User: What chemical problem does this site on bacterial thioredoxin pose for a nanobody?

Model: It mixes oily side chains with charged ones and exposed backbone. A binder has to cover the nonpolar surface without stranding polar groups that water would otherwise satisfy. All structures and binding effects here come from computed predictions, not from experiments.

User: The target sequence is: MTELLTKETFLEKVFNFEKNKEWTFEGDVPCIIDFYADWCGPCKAIAPVLEALSEEYGGKINIYKVDTEKEQELSAAFAIRSIPSMLFCPAEGQPQMAQGALPKEQLEKIIEDVLKVTK

The starting nanobody is: QVQLVETGGGLVQPGGSLRLSCTASGYTHAAGYHNWVRQAPGKGLEWLSGIVSPLKPSYYVDSVKGRFTISRDNAKNTLYLQMNSLQPDDTAVYFCARIILMHWFLKMWTYWGQGTQVTVSS

The predicted pose of the binder on its target:
């Protein structure tokens, strides 16, 4: 099940960009963050895919969502220029950003290659 | 190596204006996201504004809208922040931060300057 983040919960669960200039992951398990808006058709198309992936990975990853219309400072801190955009946060190492709606199979490959998680 | 240097800070009276500059040197790529970030005494970082295009600023936080203007001069590889109607609450160290995305699905790189002090006091 995907979870909506505000700036405050993002700071707590992912990365405190108010406290740290360099990436420091706050979470225990890897995560994906879906930057979206309600007016965005491709964002709506990917939402059920992300929900299915959250269930299929059974808590091995967390899938979060950020409403870019409500969370403008957070979106600026991550240079969100287009939506959907997804931030992939491994348990160790630097995050990676993908732009655009991706097919489920490509998301699964990124989860395995970048987040180092298999079903 | 990328180096960012901020200049233009100083002491100013309430209602005054300052223009901050951030000049980049070293290896640079034309594409990039340039931001101004400030840190008031005892406070966390506040991401104020970002720009991709010299003519169309991306974002301003509400506390500075209408008073601050971000701009960029690509020929000089310089980012500017024009600050008008300054108030004591604007007292902070101001940093420029550059985010570079080289390719689709790549690591994000954030480069920081050393900061420049702005003090608004009568």

Numbering runs sequentially along each chain, with no antibody scheme. What happens with Y to S at position 33, N to F at 35, V to W at 52 and F to I at 105?

Model: Binder Y33, N35 and V52 meet target A79, A76 and R81 respectively, N35 only faintly. Binder F105 lies against target F88, Q96, A98, I110 and V114 and pairs backbones with M97. The mutant is predicted to diminish binding, so the start remains the reference, the best design so far and the base for each new mutant. No reliable pose emerges to explain the loss.

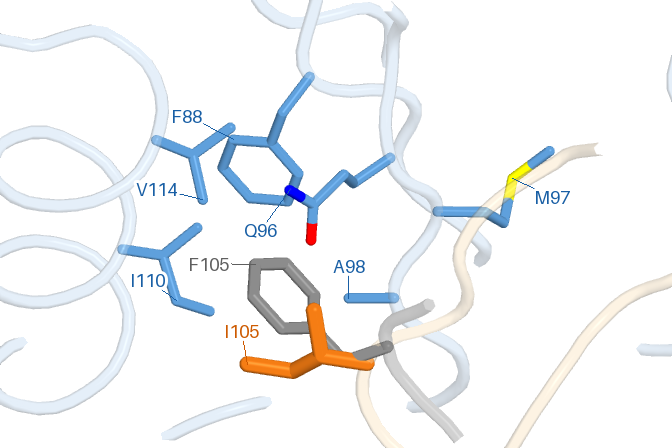
F to I at position 105, with the old side chain gray, the new one orange and target residues, including F88, M97 and I110, blue. In every panel, a dashed line is a polar contact in that particular model; only those that persist from model to model count as bonds in the text.

User: What about Y to V at position 33 and P to Y at 57?

Model: Binder Y33 rests on target A79, while P57 has no lasting partner. This pair is predicted to diminish binding sharply and is dropped. The pose is uncertain, though losing proline might loosen CDR2.

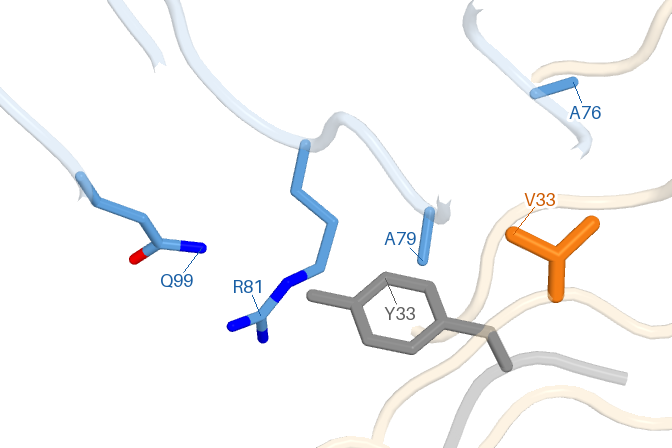
Y to V at position 33, near target A76, A79 and R81.

User: And I to L at position 99 with L to Q at 106?

Model: Binder I99 contacts target A79, and L106 grazes target Q96 and M97. Predicted binding is about unchanged, and the reference stays. L99 reaches target F78 as well as A79, while Q106 keeps the same light touch, suggesting some tolerance at both positions.

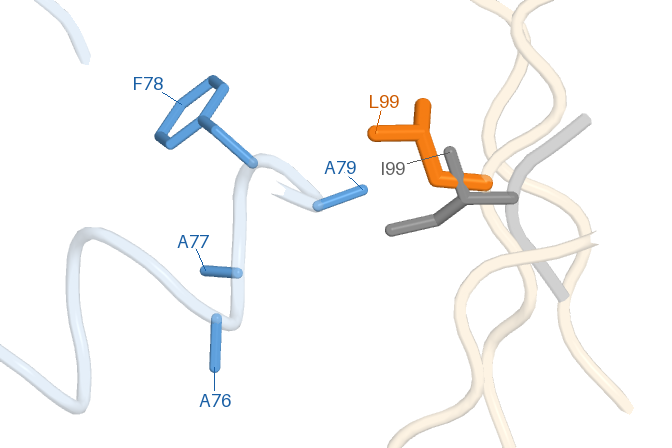
I to L at position 99, beside target F78 and A79.

User: How about V to I at position 52 and F to L at 105?

Model: Binder V52 leans on target R81, and F105 covers the patch around target F88. The edits leave predicted binding much the same and are not kept. I52 still meets the arginine, but L105 retains only target I110, so the ring's broad contact may matter less than it appears to.

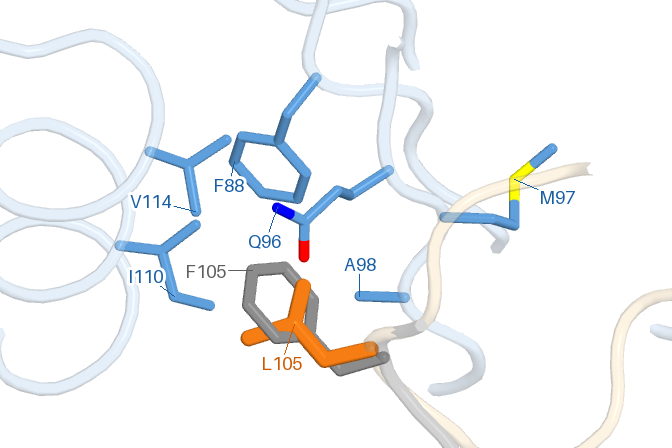
F to L at position 105, with target F88, Q96, I110 and V114.

User: What follows from Y to L at position 33, N to P at 35, I to L at 99 and M to T at 108?

Model: Binder Y33 and I99 touch target A79, N35 skims target A76, and M108 sits on target F78. The combination is predicted to diminish binding, so the reference holds. There is no dependable pose to read, but proline could disturb the strand at 35, and threonine offers less nonpolar reach than methionine.

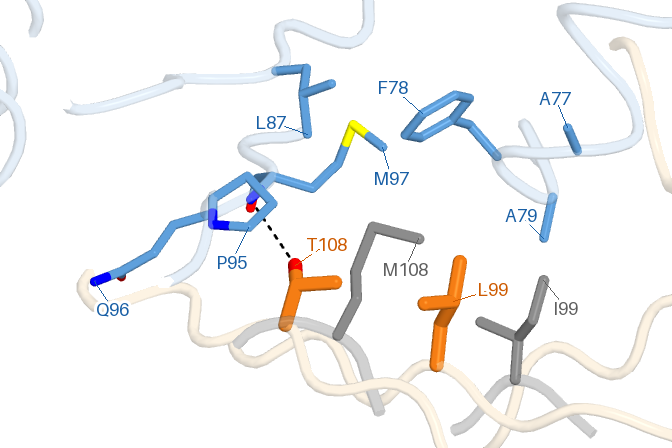
M to T at position 108 and I to L at 99, around target F78, A79 and P95.

User: What about A to D at position 31, V to D at 52, L to Y at 101 and T to I at 110?

Model: Binder A31 and T110 lack stable contacts, V52 meets target R81, and L101 brushes target M97 and Q99. This mutant is predicted to boost binding and becomes the reference. D31 touches target R81, and D52 forms a salt bridge with it. Y101 hydrogen-bonds to the backbone of target F78 and rests on M97, while binder I110 covers target F15. Charge pairing, a satisfied backbone group and added nonpolar contact may all help, though none is isolated.

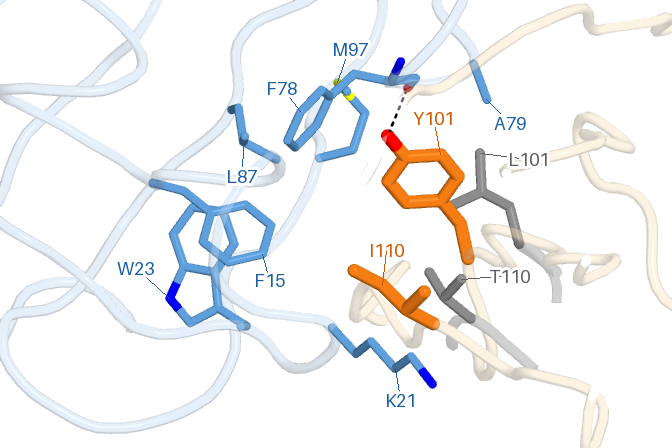
L to Y at position 101 and T to I at 110, with target F15, F78 and M97.

User: And Y to V at position 33, S to I at 58, K to E at 107 and M to F at 108?

Model: Binder Y33 touches target A76 and A79, S58 has no regular partner, and K107 meets target Q96. Binder M108 nestles among target W23, F78 and P95. Together the edits are predicted to boost binding, and all carry forward. V33 keeps target A79, I58 picks up A76, and E107 and F108 retain their predecessors' partners. Phenylalanine plausibly suits those aromatic neighbours. V33's presence here also casts suspicion on Y57 in the earlier pair, although the background differs.

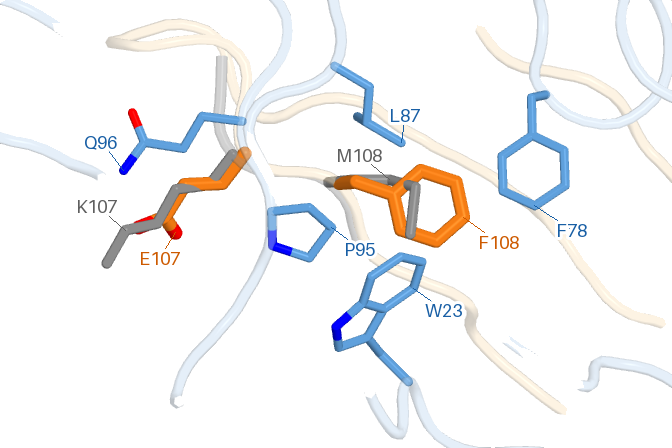
M to F at position 108 and K to E at 107, by target W23, F78, P95 and Q96.

User: What comes of D to Y at position 52, Y to H at 101, W to E at 109 and I to K at 110?

Model: Binder D52 pairs with target R81, Y101 bonds to target F78, and W109 and I110 cover target Q94 and F15 respectively. These edits are predicted to diminish binding greatly and are discarded. Y52 hydrogen-bonds to the arginine without a salt bridge, H101 shifts to target A79, E109 disengages, and K110 only skims the surface. Several lost interactions probably add up.

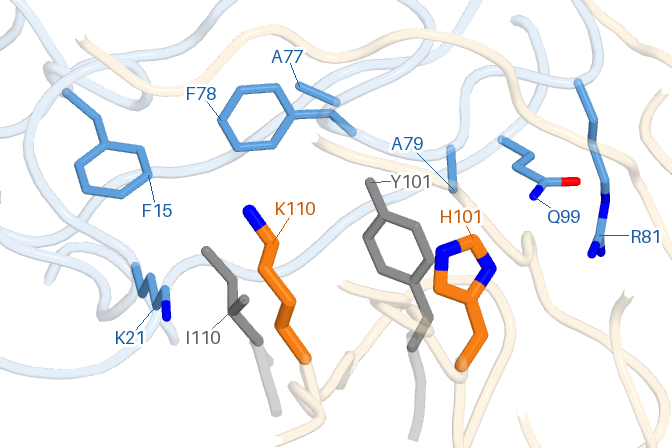
Y to H at position 101 and I to K at 110, near target F15, F78 and A79.

User: Suppose D to Y at position 52 comes with I to L at 99, F to S at 105 and W to N at 109?

Model: Binder D52 has its salt bridge, I99 grazes target A77, and F105 and W109 touch target Q96 and Q94 respectively. The reference stands, as this set is predicted to diminish binding. L99 settles against target A77 and F78, but S105 and N109 make little or no contact. Y52 meets target R81 without a matching charge, and binder Y101 loses its hydrogen bond. Those polar losses may outweigh the added packing.

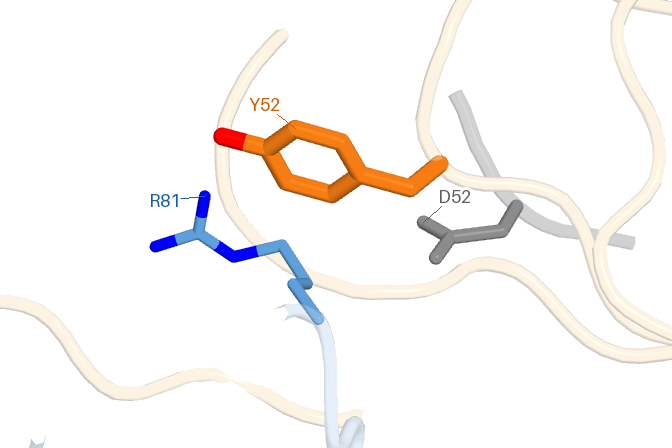
D to Y at position 52, beside target R81.

User: What about H to F at position 29 and F to T at 105?

Model: Binder H29 has no persistent contact, and F105 touches target Q96. The pair is predicted to boost binding, giving a new reference. F29 stays unengaged and T105 hardly reaches the glutamine, so the contacts do not explain the gain.

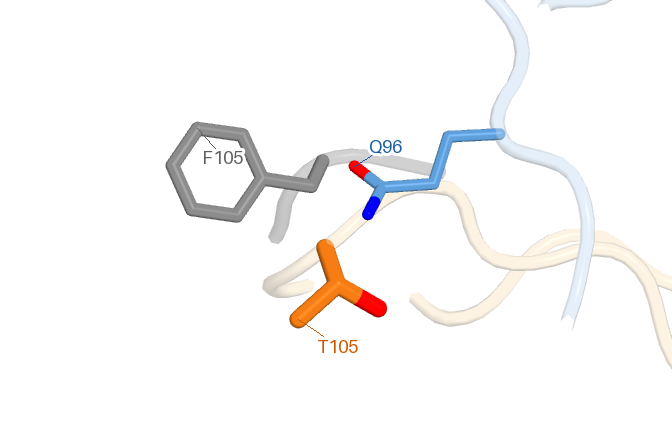
F to T at position 105, beside target Q96.

User: And A to D at position 30, Y to F at 101, W to G at 104 and L to I at 106?

Model: Binder A30 brushes target R81, W104 is unengaged, and Y101 and L106 hydrogen-bond to the backbone of target F78 and M97 respectively. The mutant is predicted to diminish binding and is set aside. D30 and G104 have no stable partners. F101 and I106 still touch target M97, but both hydrogen bonds vanish. The missing tyrosine hydroxyl is one likely contributor.

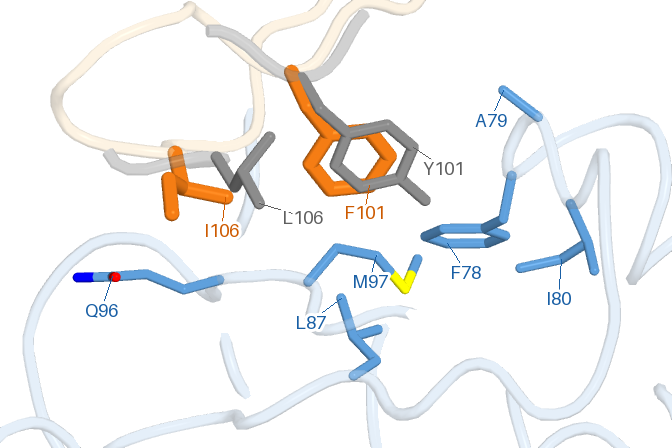
Y to F at position 101 and L to I at 106, with target F78, L87 and M97.

User: What if Y to F at position 101 and L to I at 106 accompany G to N at 32 and D to N at 52?

Model: Binder Y101 and L106 make those same bonds, while the G32 backbone and D52 carboxylate hold target R81. This version is predicted to diminish binding severely, leaving the reference in place. I106 keeps its backbone bond this time, but F101 makes no hydrogen bond. N32 scarcely meets the arginine, and N52 moves to target A76. Asparagine is close to aspartate in size, so the lost charge is a suspect, despite a new backbone bond from binder D31 to target R81.

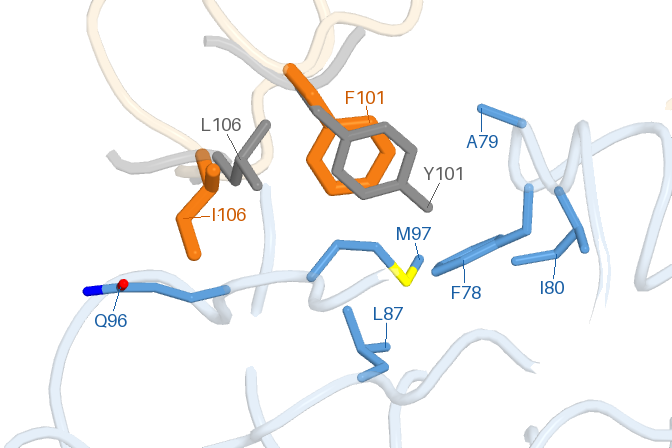
Y to F at position 101 and L to I at 106, near target F78, Q96 and M97.

User: How about A to D at position 30 with E to D at 107?

Model: Binder A30 lightly touches target R81, and E107 lies along target Q94 and Q96. The edits are predicted to diminish binding and are not adopted. D30 finds no partner, D107 only grazes target P95 and Q96, and binder W109 loses target Q94. Aspartate may be too short at 107, but D30, present in an earlier losing mutant, could also be responsible.

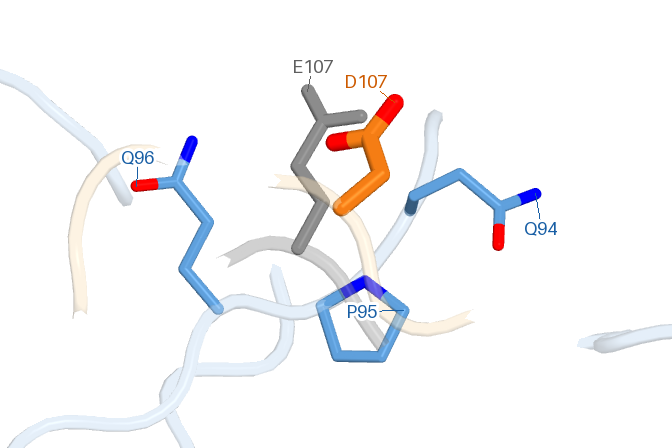
E to D at position 107, by target Q94, P95 and Q96.

User: What happens with H to P at position 103 and W to R at 109?

Model: Binder H103 has no consistent contact, and W109 rests on target Q94. This mutant takes over as the reference, since it is predicted to boost binding. P103 stays unengaged, R109 just brushes the glutamine, and binder Y59 gains target A77. The contacts explain little, though proline might stiffen CDR3 and arginine might suit an exposed spot.

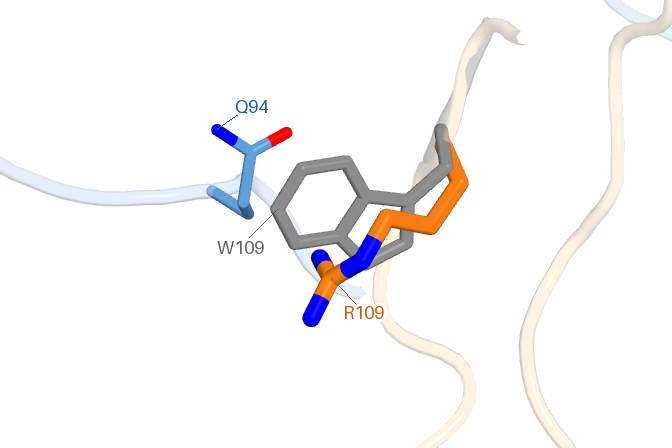
W to R at position 109, beside target Q94.

User: And V to I at position 33, N to P at 35, D to L at 52 and I to V at 58?

Model: Binder V33 and I58 touch target A79 and A76 respectively, N35 skims target A77, and D52 pairs with target R81. The set is predicted to diminish binding steeply and is dropped. I33 adds contact with the arginine, P35 and V58 disengage, and L52 lies against target Q72, S75 and A76. The pose appears to shift, and a new salt bridge from binder K56 to target E69 seemingly cannot make up for the losses.

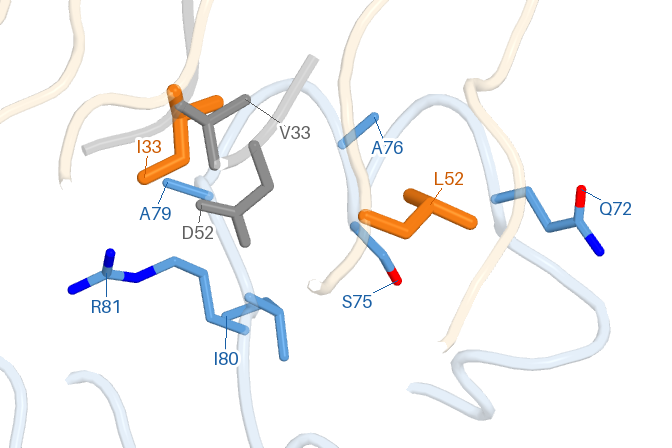
D to L at position 52 and V to I at 33, with the old binder laid onto the new pose near target Q72, A76 and R81.

User: Which design is best overall?

Model: The reference that gains P103 and R109 is predicted to boost binding greatly over the start. Its sequence is: QVQLVETGGGLVQPGGSLRLSCTASGYTFADGVHNWVRQAPGKGLEWLSGIDSPLKPIYYVDSVKGRFTISRDNAKNTLYLQMNSLQPDDTAVYFCARIIYMPWTLEFRIYWGQGTQVTVSS

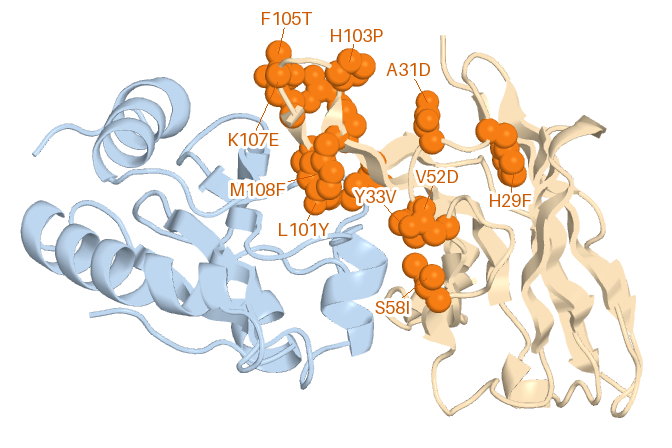
The whole final complex, with the target pale blue, the binder pale orange and side chains that differ from the start as orange spheres.

User: What does this target want from a binder?

Model: The predictions favor aspartate at binder position 52, facing target R81, and tyrosine at 101, bonding to the backbone of target F78. They favor nonpolar packing too: F108 among target W23, F78 and P95, I110 on target F15, and V33 and I58 on target A79 and A76. Binder L106 and F108 pair backbones with target M97 and P95, with a long side chain at 107 reaching target Q96. Framework L45, W47, F95 and W112, never edited, hold the target loop from F17 to K21.

Position 105 needs no large ring. The predictions argue against removing the charge at 52 or the hydroxyl at 101, shortening 107, and placing proline at 35 or lysine at 110. Because the edits come in groups, each of these preferences remains an inference.